Mutating a nanobody against a Flavobacteriales HIT family protein

The target is a HIT family protein from Flavobacteriales.

Target sequence: MTSIFSKIVKNELNCFKIHEDKNHLAFLDIRPNTKGHTLCIPKKENDYIFDLSEKEFLDLMKFARIVAVGLKKVIDCSRIAISVVGLEINHTHIHLIPINSMDDLNFNYNVSFSEEEMKNIAEKIKDSISY

Starting nanobody, numbered sequentially along its chain: QVQLQESGGGLVQPGGSLRLSCAASGFQVWMYPLGWFRQAPGKEREFVAASDLYKGKTNYADSVKGRFTISTDNAKNTVYLQMNSLNSGDTAVYYCAASNNKLRDTSLPEEYKYWGQGTQVTVSS

The two are predicted to dock like this:
């Protein structure tokens, strides 16, 4: 069964894209913990992150770091938290979450933004990574 | 503007089938949890089915499990409820609902923010 994230990679579903390279994609979580909550994924469909080869794992983490640096420039927050869970979506994804308190890591709740707000947030972050 | 509009209701004999449609605008159906509810005269609104494509989850009320199927067509931005083996207990106005938040309980109507106008399904001989 093709994951929802593989459908996004194939452009079958739209996303709020932030960054992309040959093997990786970053986009906003549509149910974010906080403003700017971003997902970084390998384009290759893989469920459990520790089934990636060492090179694949390190390349994904390098990609996520680039995105996190840009995210911190745009989003007013104390820091960017990094997390990998994977119990709900069977496609490896790294959470980059702008946080100010531990409550911001509560995955049971989300903040909501309009489609236009999400487009604007994604564009600002995208621009910060480009230069 | 988020809007939902149901269609496909009608009169059907017991054992028959209907497919309800819910056309959505103002959001993409794969992004939000979606639900079908129904309300018979003099009764409270009752959960029928829910779908969360983002989480890959579906849920059905026990009374419809095995007979009803919720599905989506992302290209048409439409949610469907295929209803088979209908009986008189299925007579109701059927409502499509959506939420822009995570749901703690997909069966609770108060967790859904957006609602359609409803479509009547009548099962009689």
């Amino acid at each position: 069964m093709t994951s929802i994230f593989s459908k996004i990679v194939k452009n079958e579903l739209n996303c709020f894209k932030i960054h992309e390279d040959k093997n990786h994609l970053a986009f906003l979580d549509i149910r974010p913990n906080t403003k700017g909550h971003t997902l970084c994924i390998p384009k290759k469909e893989n469920d459990y992150i520790f089934d990636l080869s060492e090179k694949e794992f390190l390349d994904l983490m390098k990609f996520a770091r680039i995105v996190a640096v840009g995210l911190k420039k745009v989003i007013d927050c104390s820091r960017i938290a990094i997390s990998v869970v994977g119990l709900e979506i069977n496609h490896t994804h790294i959470h980059l979450i702008p946080i100010n308190s531990m409550d911001d890591l509560n995955f049971n709740y989300n903040v909501s933004f309009s489609e236009e707000e999400m487009k604007n947030i994604a564009e600002k972050i995208k621009d910060s990574i480009s230069y | 503007q988020v809007q939902l509009q149901e269609s496909g209701g009608g009169l059907v004999q017991p054992g028959g089938s209907l497919r309800l449609s819910c056309a959505a605008s103002g959001f993409q159906v794969w992004m939000y949890p979606l639900g079908w509810f129904r309300q018979a005269p003099g009764k409270e609104r009752e959960f029928v089915a829910a779908s969360d494509l983002y989480k890959g989850k579906t849920n059905y009320a026990d009374s419809v499990k095995g007979r009803f199927t919720i599905s989506t067509d992302n290209a048409k931005n439409t949610v469907y409820l295929q209803m088979n083996s209908l009986n008189s207990g299925d007579t109701a106005v059927y409502y499509c609902a959506a939420s822009n938040n995570k749901l703690r309980d997909t069966s609770l109507p108060e967790e859904y923010k957006y609602w359609g106008q409803g479509t009547q399904v009548t099962v009689s001989s």

All structures and binding outcomes here are computed predictions, and none was checked by experiment.

The first design carried L34M, at a position in the binder's CDR1 loop where leucine had no steady contact with the target. Predicted binding was essentially unchanged, and the starting nanobody remained the parent sequence. Methionine made no steady contact either, so the swap probably went unnoticed at the interface.

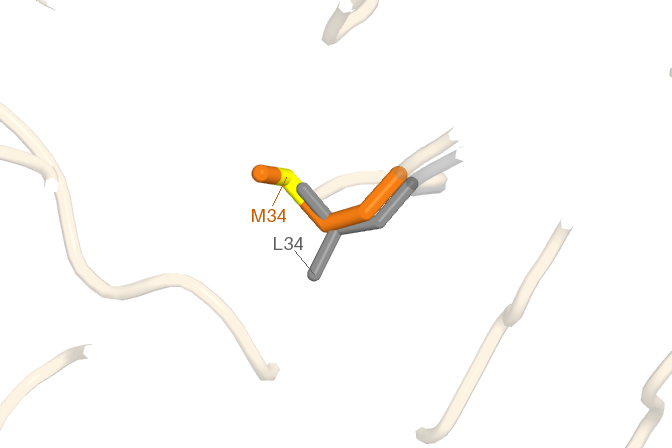
L34M, with no target residue near enough to draw; close-ups show the old side chain in gray, the new one in orange and target residues in blue. In every panel, a dashed line is a polar contact in that particular model; the text counts only contacts that most of the models share.

L53I changed a CDR2 leucine that only grazed target I4. The model made no real distinction between this design and the parent sequence, so leucine stayed. Isoleucine brushed I4 just as lightly, as might be expected of a side chain with the same size and nonpolar character.

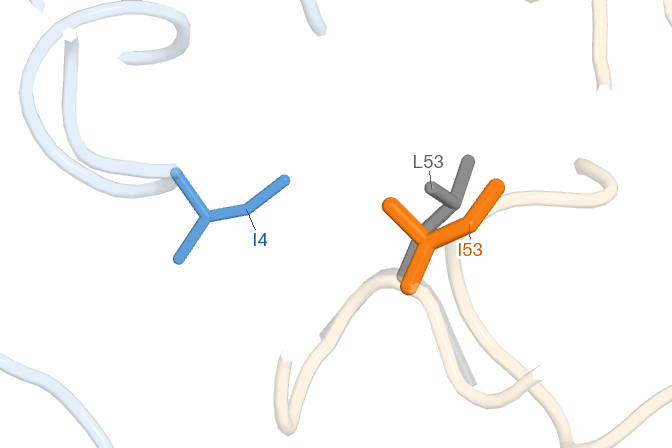
L53I beside target I4.

K55H replaced a CDR2 lysine that packed against target E88 and formed a salt bridge with it, but also lay near the like charge of target R31. The mutation was computed to be neutral and was not kept. Histidine hydrogen-bonded to E88 and rested against E88 and I89, while binder K102 lost its packing on target Y109. Gains and losses may have canceled.

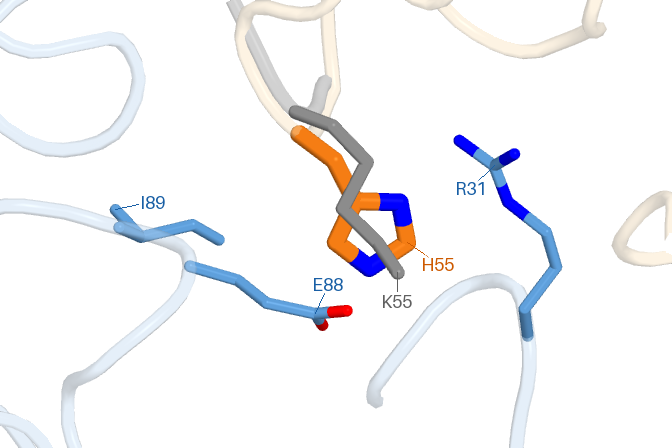
K55H with target R31, E88 and I89.

Next came Y54R in CDR2. The tyrosine lay against target F5, I30, R31 and I89 and hydrogen-bonded to D29. This design was predicted to bind far more weakly and was discarded. The model could not place it reliably, so the reason can only be inferred: arginine would bring a positive charge into largely nonpolar surroundings, next to target R31.

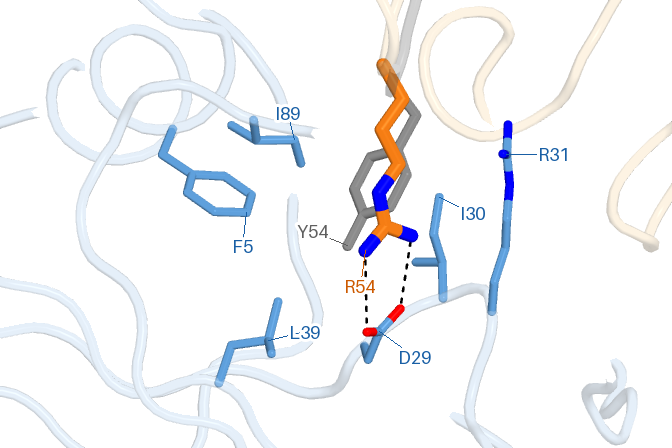
Y54R with target F5, D29, I30, R31, L39 and I89.

Y54H put a smaller ring in place of the same tyrosine, with its extensive packing and its bond to target D29. By the model, the result was much less likely to bind, and tyrosine was retained. Again no dependable binding arrangement emerged. Histidine is aromatic, but perhaps too small and polar to cover the same surface.

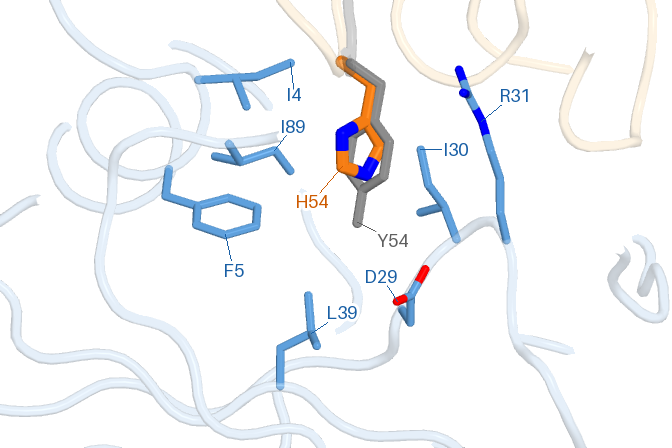
Y54H with target I4, F5, D29, I30, R31, L39 and I89.

Y54E exchanged that tyrosine, nestled among target F5, I30, R31 and I89, for an acid. It was computed to be strongly unfavorable and was dropped, with its position on the target also uncertain. Glutamate might have paired with R31, but would also have approached D29. Together, the three substitutions suggest a need for a large, mostly nonpolar ring.

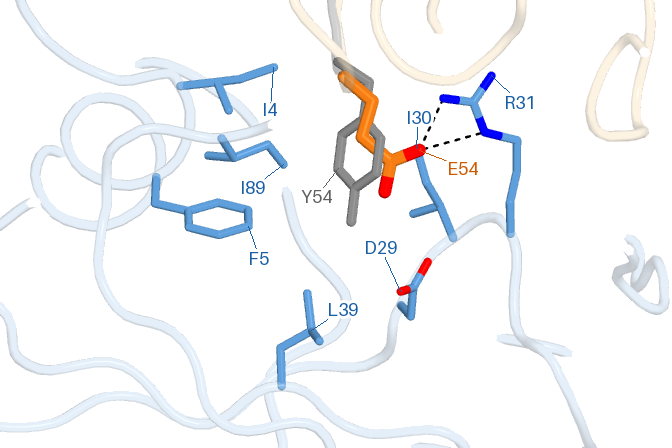
Y54E with target I4, F5, D29, I30, R31, L39 and I89.

K55L returned to the lysine that paired with target E88 while sitting close to target R31. The design was predicted to bind more tightly and became the parent sequence. Leucine packed against E88, with neither the salt bridge nor the repulsion. Since the mostly uncharged histidine had brought no gain, removing the charge was probably only part of the reason, and nonpolar packing may have supplied the rest.

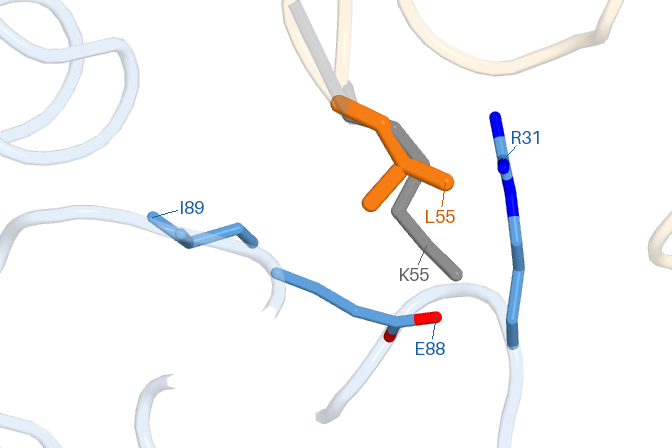
K55L with target R31, E88 and I89.

In CDR1, M31I altered a methionine that packed against target F16 and I30 and hydrogen-bonded through its backbone to target R31. The model predicted weaker binding, so methionine stayed. Isoleucine preserved the backbone bond and the contact with I30 but missed F16, probably because its shorter, branched side chain could not reach as far.

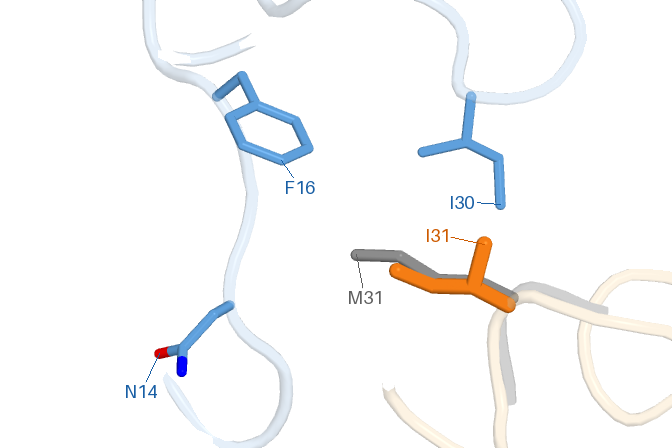
M31I with target N14, F16 and I30.

W30I replaced the neighboring tryptophan, which spread across target I4, I8, L13 and I30. This mutation was computed to be highly unfavorable and was rejected. Isoleucine still touched I4 and L13 and added a backbone hydrogen bond to target R31, but lost target I8 and I30. The binder's framework residue N74 also came away from L13. A hydrophobic patch this wide seems to need a broad side chain.

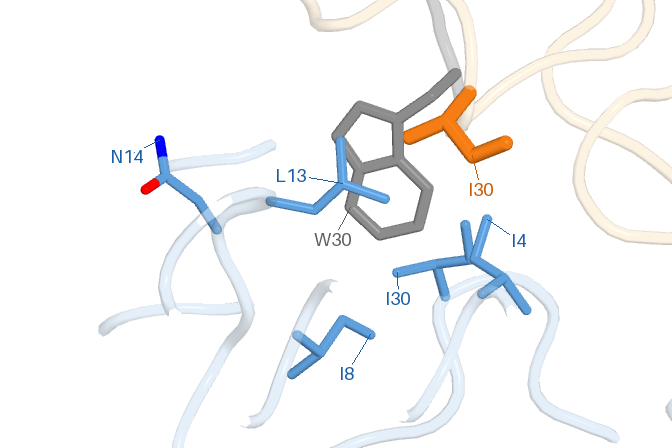
W30I with target I4, I8, L13, N14 and I30.

N100T, in CDR3, changed an asparagine whose backbone hydrogen-bonded to target S112. The design was about as likely to bind as the parent sequence, by the model, and was not adopted. Threonine bonded to S112 through both side chain and backbone, and added a backbone bond to target N110. Meanwhile binder N101 lost its bond to N110 and binder W30 lost target I30, which may have offset those additions.

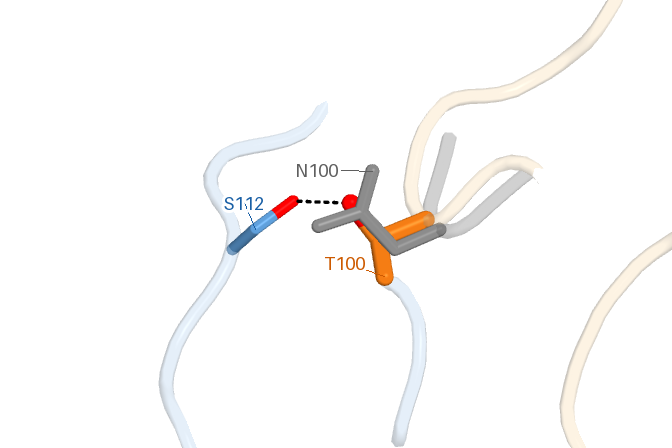
N100T beside target S112.

N100G removed the side chain from that same partner of target S112. Predicted binding was weaker, and asparagine remained. The backbone bond survived, and binder Y54 even regained a hydrogen bond to target D29 that the parent sequence lacked, so the contacts do not explain the result. Glycine may have left the loop too flexible.

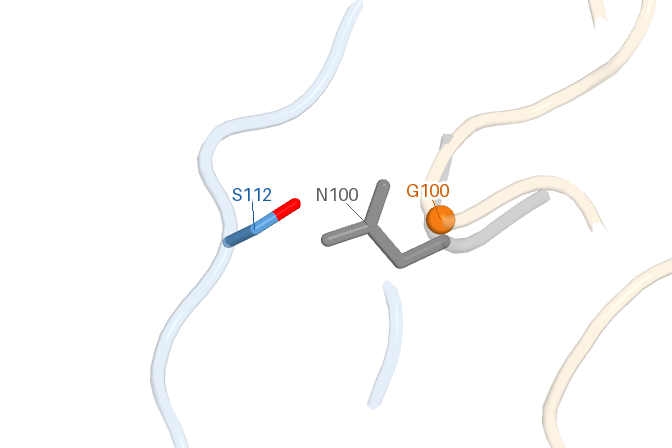
N100G beside target S112.

N101L took away a CDR3 side chain that hydrogen-bonded to target N110 and S112. It made no appreciable difference to predicted binding and was not carried forward. Leucine packed against N110 instead, and binder N100 lost its backbone bond to S112. Hydrogen bonds that water can readily replace often contribute little, which may be why packing served equally well.

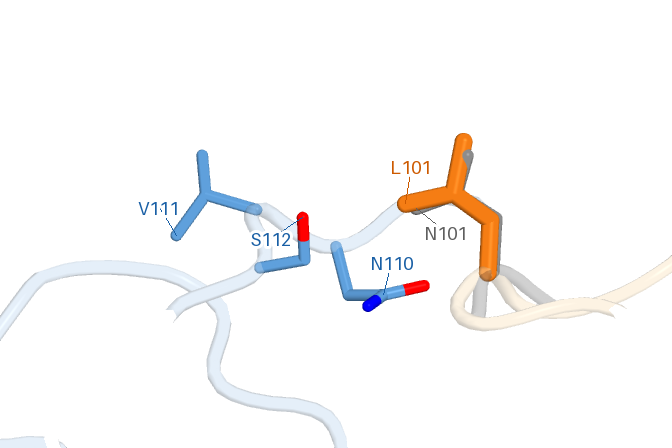
N101L with target N110, V111 and S112.

L53E placed an acid at the CDR2 position where leucine skimmed target I4. The mutation was computed to be favorable and joined K55L in the parent sequence. Glutamate made only glancing contact with target I4 and K7, with no salt bridge. A loose attraction to the positive K7 is a plausible reason, and one that uncharged isoleucine could not have offered.

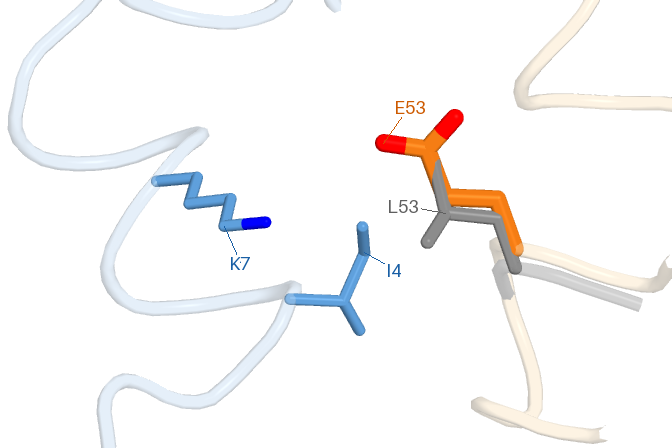
L53E with target I4 and K7.

N100T was then tried in this background, where the asparagine packed against target S112 and made backbone hydrogen bonds to N110 and S112. Once more the predicted binding held level, and the parent sequence stood. Threonine kept both backbone bonds and added a side-chain bond to S112, while binder W30 lost target I30. These two modestly sized polar residues appeared interchangeable here.

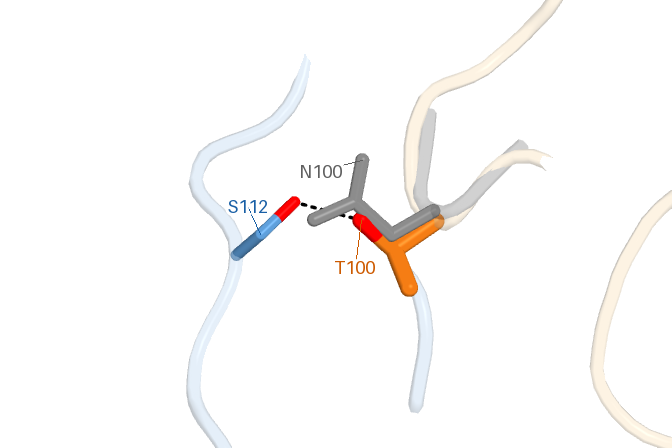
N100T in the L53E + K55L background, beside target S112.

N100W put a large ring in place of that asparagine, which lay against target S112 and bonded to the N110 and S112 region. The design was less likely to bind, by the model, and was set aside. Tryptophan retained the backbone bonds and packed against target S112, F113 and S114, but binder W30 lost target I30. Threonine had shown that same loss without penalty, so the contacts give no clear explanation. The added bulk may have strained the loop.

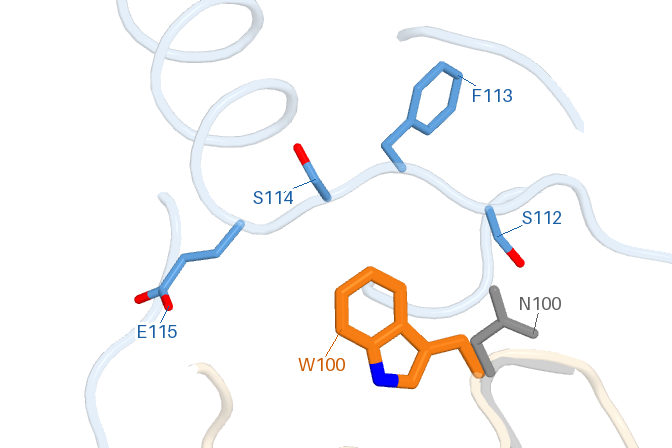
N100W with target S112, F113, S114 and E115.

P33I replaced a CDR1 proline that packed against target R31. Tighter binding was predicted, and the mutation entered the parent sequence. Isoleucine also lay against R31, while binder K102 gained packing on target N110 and binder N100 lost its backbone bond to S112. These small shifts leave the cause uncertain, though isoleucine may fit the nonpolar stem of the arginine better.

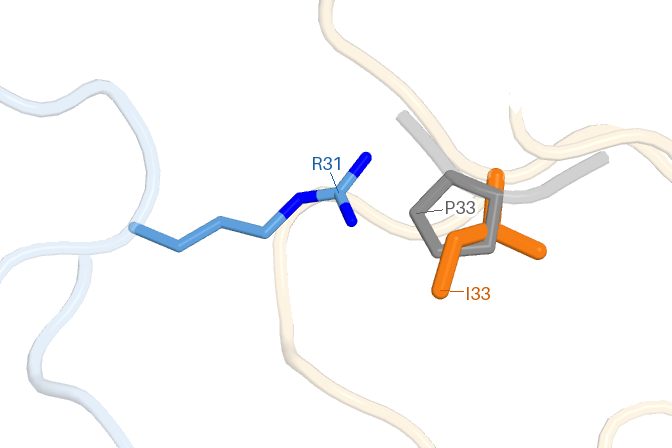
P33I beside target R31.

The best design overall was P33I + L53E + K55L. It was predicted to bind far more tightly than the starting nanobody, and the model was confident in its interface.

Final sequence: QVQLQESGGGLVQPGGSLRLSCAASGFQVWMYILGWFRQAPGKEREFVAASDEYLGKTNYADSVKGRFTISTDNAKNTVYLQMNSLNSGDTAVYYCAASNNKLRDTSLPEEYKYWGQGTQVTVSS

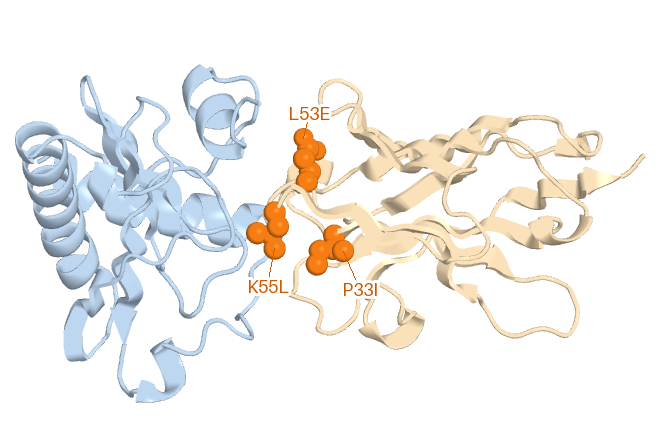
The final complex, with the target in pale blue, the binder in pale orange and the side chains that differ from the start as orange spheres.

For this target, the predictions favor a binder built around two large aromatic side chains: W30 over target I4, I8, L13 and I30, and Y54 against target I4, F5, I30, R31 and I89. Between them, a long nonpolar residue like binder M31 reaches target F16. Target R31 is a hub, forming a salt bridge with binder D52, bonding to the backbone of M31 and packing against binder I33, Y54 and K102. K102 also engages target F107, Y109 and N110, although neither it nor D52 was varied.

At the edges, the model prefers leucine at binder position 55, against target E88 and I89, and glutamate at 53, near target K7. It accepts asparagine or threonine at 100, and asparagine or leucine at 101. The predictions argue against shrinking binder W30, shortening M31, putting a charged or smaller polar residue at 54, or using glycine or tryptophan at 100.